Designing a minibinder against the putative ribosomal N-acetyltransferase YdaF

The target was bacterial YdaF, or possibly one domain of it: MRPPTLKTDRFVIRAFEREDLLSFAKYRAHEDIARYQSWVDFSLQDAIDFFNSMDYSNFGAEGNWYQLAIASAIDGELLGDIAVHFIDKDQIEIGFTISPLHQGQDIATDAISIFLGYAFSDLKKHRTIAITDTRNQASVRLLEKLGFRREGHFIENIFFKGEWGDEYLYALLRNENKLRTQKCA

The starting design was a 64-residue minibinder: LDLSEFNQDELQKLFKAGQKVLREKLEEAEKVEDEEERERRIEEYLKEAHELYQKFMPYFRRFI

Computed backbone of the complex, before any changes:
Amino acid sequence: MRPPTLKTDRFVIRAFEREDLLSFAKYRAHEDIARYQSWVDFSLQDAIDFFNSMDYSNFGAEGNWYQLAIASAIDGELLGDIAVHFIDKDQIEIGFTISPLHQGQDIATDAISIFLGYAFSDLKKHRTIAITDTRNQASVRLLEKLGFRREGHFIENIFFKGEWGDEYLYALLRNENKLRTQKCA
Amino acid sequence: LDLSEFNQDELQKLFKAGQKVLREKLEEAEKVEDEEERERRIEEYLKEAHELYQKFMPYFRRFI
């Protein structure tokens, strides 16, 4: 299957393009972003290697991870990204990053809401999960604002960047997303 | 190699080492003068890069 192009007045969710890579490397290297991500010392070369690793011709393949760009609909500037893991036929996991340069516009919430609509309606997914460090309050607030339910708190379950840390597991069902979008409409 | 035996720091080092090997392969492929053979080698690199990425990503789930 091909990756989507999900357009709004403010942004588009699409496959990464070569022109995105400099901006991608810059915000991935930012200390506030890198603190909660697996990448260390993320460089332009790491962004190039990542881009060359994205085989979008198999988008949606079960077991695979893909990453999509969130770009400005006005000037094409990279605003952030969404990672998706196609766990199986019925379930996905998501991750996301918004560049610190584009704070205060609620873009993350709106972009992920649009992506959830695509995943539940077009891809017919039943359930979406997200896993986040319990200290990442920005991600926690965003997930809860989107109606995700906290299904787990894993205490010292992962050794990450020199210390044991806790994770939350969040989940959202297709029917729960439908009710959320009806309330906000 | 069973990646489930490694911690996150070790997994990142292994992933970066694998990326470096593949990058060297790409650099060698780009030097090939014959266009058809160069394209074939670049396609091989892209396939291997995708496979490396998918092999490691189940263990690199830390996203914001």

All the structures and binding effects here were computed, and would need experiments to confirm them.

We began with Lys16Trp, Tyr53Lys and Arg62Glu, which diminished predicted binding against the starting design. In the binder's first helix, Trp16 leaned on target Trp39 but gave up lysine's salt bridge to Asp46. In the second helix, Lys53 lost tyrosine's contact with target Met54. In the tail, Glu62 traded salt bridges with target Asp133 and Glu167 for one with Arg28, landing near the like-charged Asp81. Any of these could have cost something.

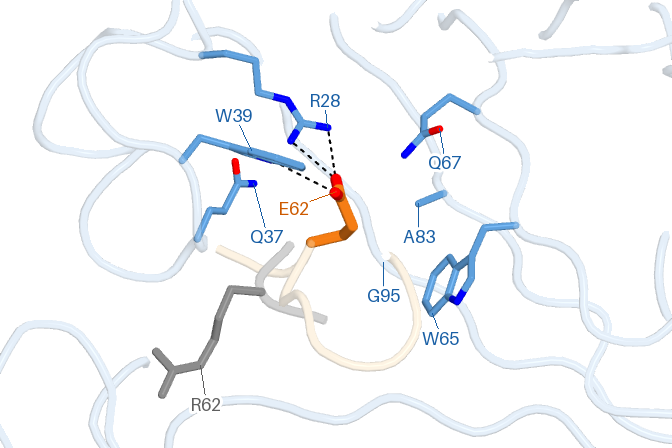
Arg62Glu near target Arg28, Gln37 and Trp39, with the old binder laid onto the new pose, the old side chain gray, the new one orange and target residues blue. Here and below, any dashes link polar atoms that lie close in one sampled model; a bond that most other predictions lack is treated as absent in the text.

Next came Asp9Asn, Phe15Leu and Ile64Tyr, and the computed outcome was about flat. Leu15 still rested on target Trp39, so an aromatic ring may be optional there. At the binder's tip, Tyr64 reached target Ile33 and Gln103 without evident benefit. We kept the starting design.

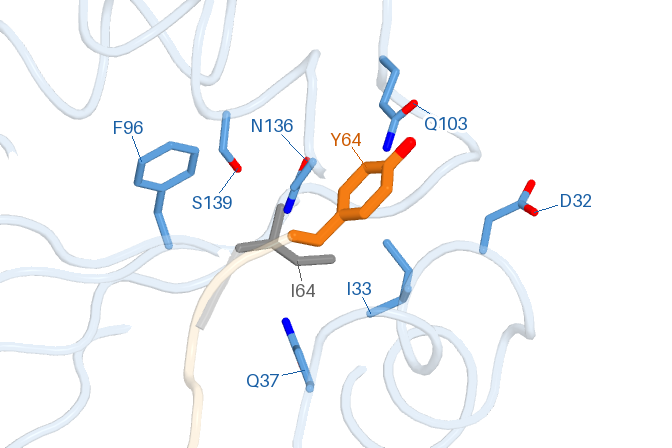
Ile64Tyr among target Ile33, Phe96, Gln103 and Ser139.

With Gln8Val, Gln12Met and Lys16Glu, all in the first helix, the complex was predicted to be about as stable as before. Val8 still met target Ile158 and Phe160, and Met12 still met Trp39. Glu16 lost the salt bridge to target Asp46, so that bridge was apparently dispensable, or its loss was offset. We kept none of these edits.

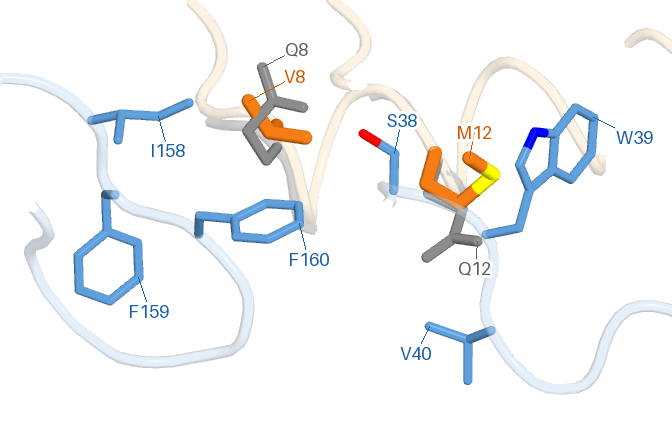
Gln8Val and Gln12Met beside target Trp39, Ile158 and Phe160.

Judged against the starting design, Gln19Ile and Gln54Leu greatly diminished predicted binding. Binder Gln19 had lain against target Asp49, and Gln54 had hydrogen-bonded to the backbone of target Trp65. Hydrocarbon side chains cannot make such bonds, a plausible cause, but the variant could not be placed reliably on the target.

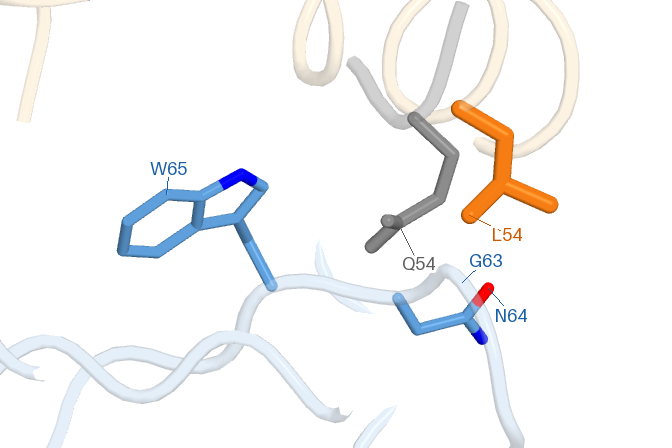
Gln54Leu by target Gly63, Asn64 and Trp65.

For His50Arg and Pro58Asn, both in the second helix, the computed outcome was positive. Histidine had hydrogen-bonded to the backbone of target Ser53, whereas the longer, charged Arg50 formed a salt bridge with Asp55. Proline had only grazed target Trp65, whereas Asn58 hydrogen-bonded to His85. Either might explain the gain, and the pair gave us a new best design so far.

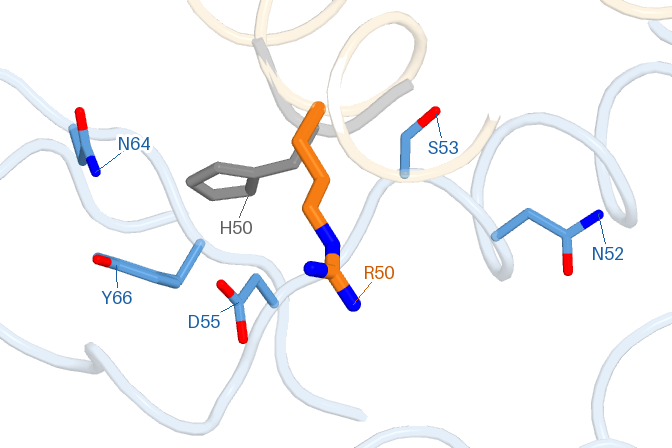
His50Arg next to target Ser53 and Asp55.

Adding Ala49Ser and Arg62Gln left the modelled complex about as stable as before. Ser49, small like alanine, stayed against target Ser53. Binder Arg62 no longer had a consistent partner in the best design so far, suggesting a mobile tail, and Gln62 settled against target Trp65 and Ala83. Neither edit was retained.

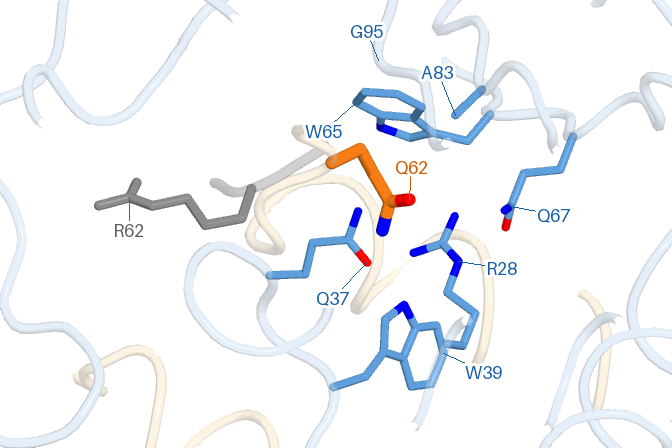
Arg62Gln near target Trp65 and Ala83.

Against the best design so far, Arg23Pro, Leu26Ala and Arg62Met sharply reduced predicted binding, and no trustworthy bound structure emerged. Binder Arg23 had formed a salt bridge with target Asp49, while the other two residues had made little or no contact. Proline removes that charge and tends to break a helix, making it my main suspect.

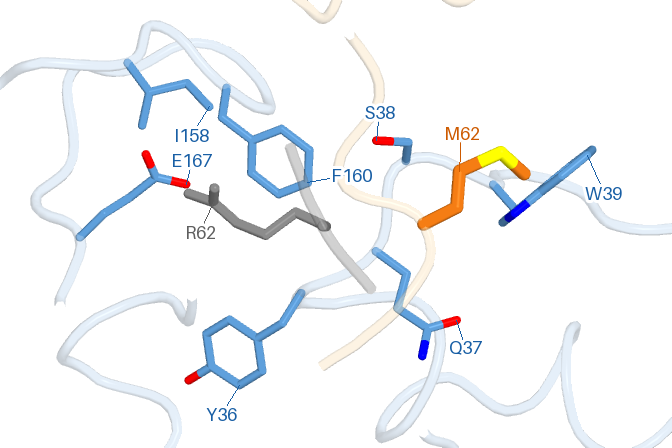
Arg62Met, with the variant laid onto the earlier design's pose, near target Ser38, Phe160 and Glu167.

The next step combined Asn7Gln, Gln8Arg and Ile64Val, and the computed outcome was strongly negative. Gln7 let go of target Phe159, Arg8 kept Ile158 but lost Ser38 and Phe160, and Val64 moved from Ser139 to Gly95. Binder Asp9 also released target Lys161 and Gly162. The start of the first helix seems to have loosened its hold on this target loop.

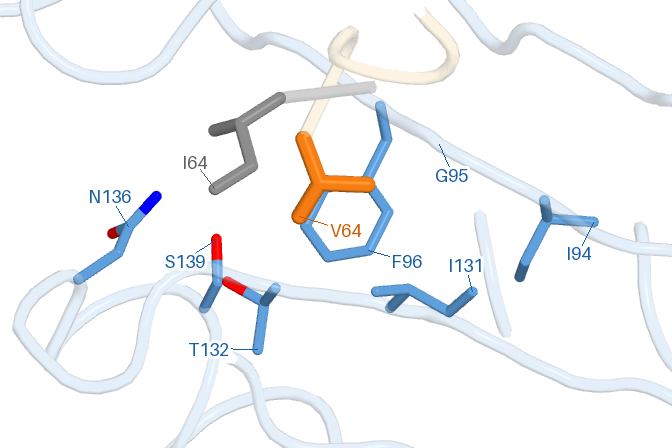
Ile64Val near target Gly95 and Ser139.

With Gln19Pro and Phe63Glu, the complex was expected to be far less stable, and its arrangement was uncertain. Both original residues had only brushed the target, so lost contacts explain little. Proline may have distorted the first helix, or glutamate may have suited the greasy neighborhood of target Phe96 and Ile131 poorly.

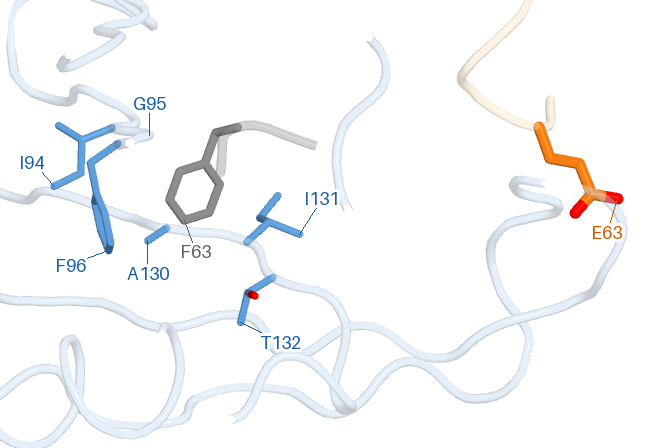
Phe63Glu, with the variant laid onto the earlier design's pose, near target Phe96 and Ile131.

Compared with the best design so far, Gln54Ser, Phe60Asn and Arg62Tyr weakened predicted binding. The shorter Ser54 lost the hydrogen bond to the backbone of target Trp65. In the tail, Asn60 hydrogen-bonded to target Ser38, where phenylalanine had simply rested, and Tyr62 met Phe160 and bonded to Glu167. The loss at binder position 54 may have outweighed these gains.

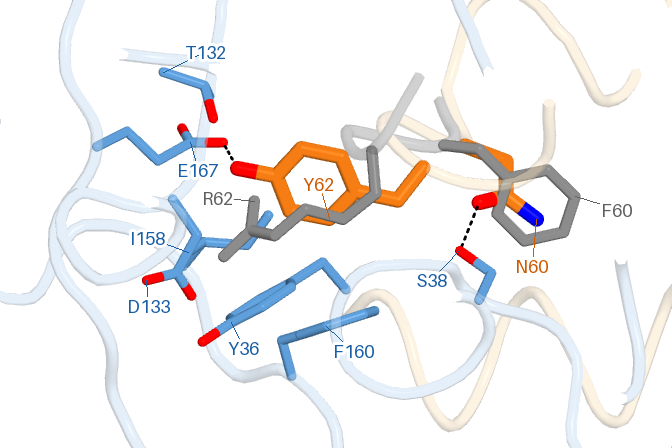
Arg62Tyr and Phe60Asn near target Ser38, Phe160 and Glu167.

For Gln12Phe, Leu46Phe and Ala49Arg, the computed outcome was strongly negative. Phe12 spread across target Ser38, Trp39 and Val40, but the binder shifted. On its second helix, Phe46 left target Asn52, Arg49 left Ser53, and Tyr45 lost its hydrogen bond to Asn52. The larger side chains may have pried the two surfaces apart.

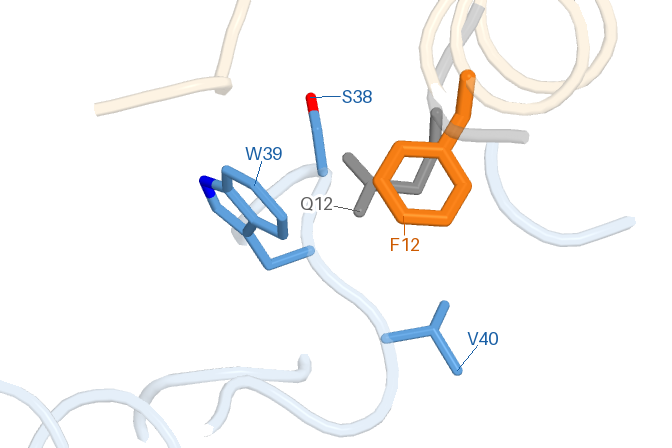
Gln12Phe alongside target Ser38, Trp39 and Val40.

Given Asp9Ser, Lys16Tyr and Ile64Phe, the modelled complex became less stable. Ser9 dropped aspartate's hydrogen bonds to the backbone of target Lys161 and Gly162, perhaps weakening the hold on that loop. Tyr16 gained target Trp39 but lost the Asp46 salt bridge, and Phe64 relocated to Trp65 and Ala83.

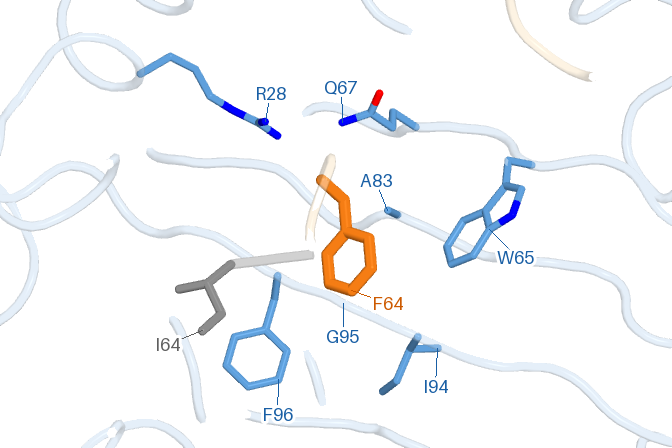
Ile64Phe near target Trp65 and Ala83, with the old binder laid onto the new pose.

Relative to the best design so far, Phe15Tyr and Ala49Pro lowered predicted binding. Tyr15 stayed on target Trp39. Pro49, however, lost target Ser53, and the nearby binder Tyr45 came away from Asn52. Proline lacks the backbone NH that a helix relies on, so I suspect it disturbed this face.

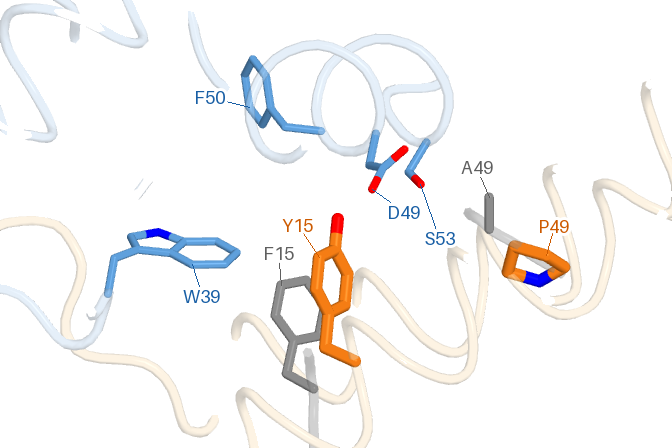
Phe15Tyr and Ala49Pro with target Trp39 and Ser53.

Then came Ala49Ser, Arg50His and Met57Phe, with a roughly flat computed outcome. Ser49 again sat against target Ser53. The restored His50 gave up the salt bridge to target Asp55 but regained its bond to the Ser53 backbone, while Phe57 touched target Phe50 as well as Trp65. These changes may have balanced out, and we did not adopt them.

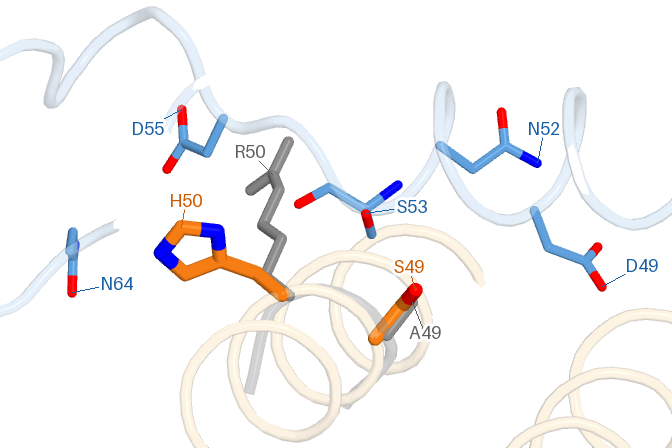
Arg50His and Ala49Ser beside target Asn52, Ser53 and Asp55.

With Lys16Arg, Ala49Ile and Leu52Phe, the complex was predicted to be more stable. Arg16 preserved lysine's links to target Asp46 and the Val40 backbone while also lying against Trp39, as its flat, charged end allows. Ile49 extended alanine's contact with target Ser53 to Asp49 and Asn52, plausibly a snugger fit. Binder position 52 had no lasting target contact before or after. All three edits went into the new best design so far.

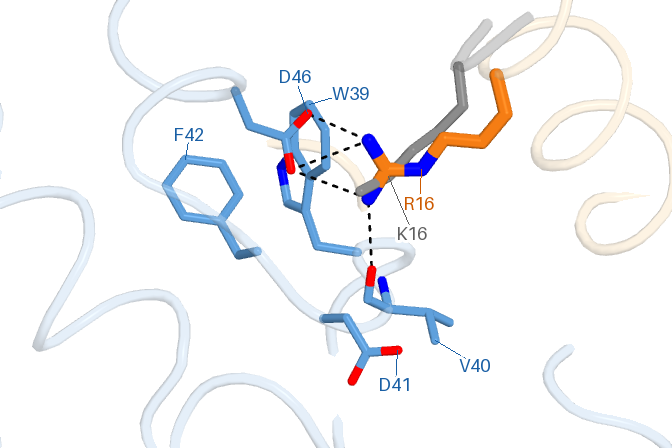
Lys16Arg among target Trp39, Val40 and Asp46.

Judged against that design, Tyr45Leu and Phe63Leu greatly diminished predicted binding. Leu45, with neither ring nor hydroxyl, lost tyrosine's contact and hydrogen bond with target Asn52, and binder Ile49 slipped off Asp49 and Asn52 too. In the tail, Leu63 held target Trp39 but no longer reached Phe50. Either ring may have mattered.

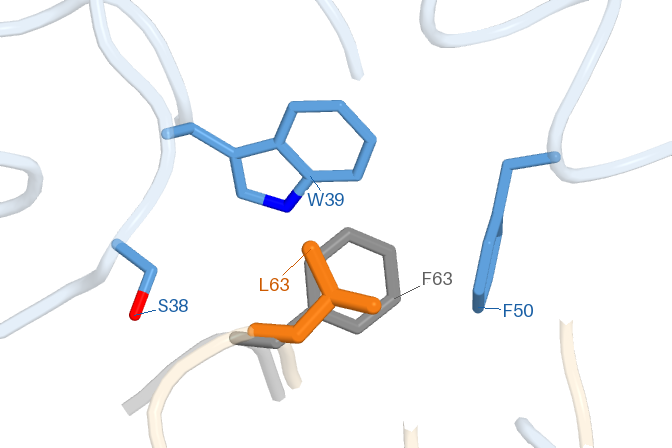
Phe63Leu near target Trp39 and Phe50.

For Lys13Val, Tyr53Phe and Arg62Tyr, the computed outcome was positive. Binder position 13 stayed clear of the target, and Phe53 kept tyrosine's contacts with target Asp49, Phe50 and Ser53. Arg62, by now salt-bridged to target Asp133 and Glu167 again, gave way to a ring that lay against Tyr36 and Phe160 and hydrogen-bonded to Glu167 and the Asp133 backbone. Tyr62 had also appeared in a poorer variant, so any benefit may depend on its company. We carried all three edits forward.

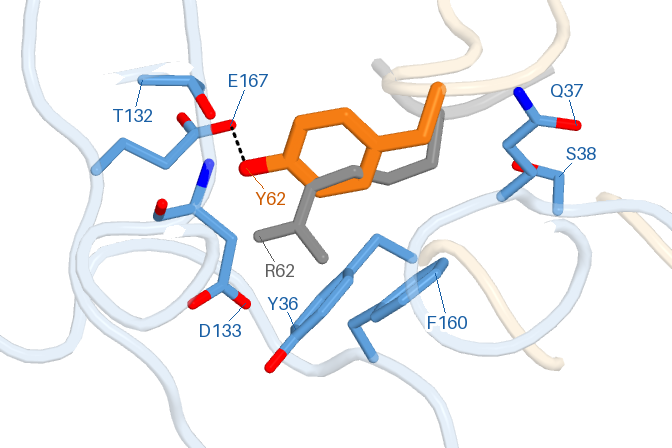
Arg62Tyr among target Tyr36, Asp133, Phe160 and Glu167.

That gave the best design overall, with a confidently modelled interface and far better predicted binding than the start. It carried Lys13Val, Lys16Arg, Ala49Ile, His50Arg, Leu52Phe, Tyr53Phe, Pro58Asn and Arg62Tyr, none of them tested alone.

Its sequence was: LDLSEFNQDELQVLFRAGQKVLREKLEEAEKVEDEEERERRIEEYLKEIREFFQKFMNYFRYFI

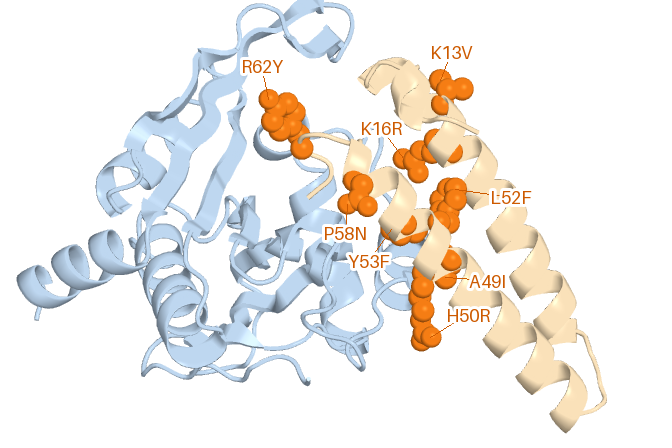
The whole final complex, with the target pale blue, the binder pale orange and the side chains that differ from the start as orange spheres.

So what does this target want? On the binder's first helix, the predictions favor Asn7, Gln8 and Asp9 along the target's Ile158 to Gly162 stretch, a hydrophobic residue at 15 against Trp39, and arginines at 16 and 23, with a polar Gln19 between them, facing target Asp46 and Asp49.

On the second helix, they favor Tyr45 and Leu46 against target Asn52, a small or branched residue at 49, and an aromatic at 53 beside target Phe50. Arginine or histidine at 50 suited target Asp55, while Gln54 and Asn58 supplied hydrogen bonds to the Trp65 backbone and His85. In the tail, they lean toward Tyr62 near target Glu167 and Phe63 against Trp39, though these contacts moved between designs.

With the caution that edits always came in groups, the predictions argue against prolines at binder positions 19, 23 and 49, aromatics at 16, extra bulk as in Phe46 with Arg49, and removing the hydrogen-bonding groups of Tyr45 or Gln54.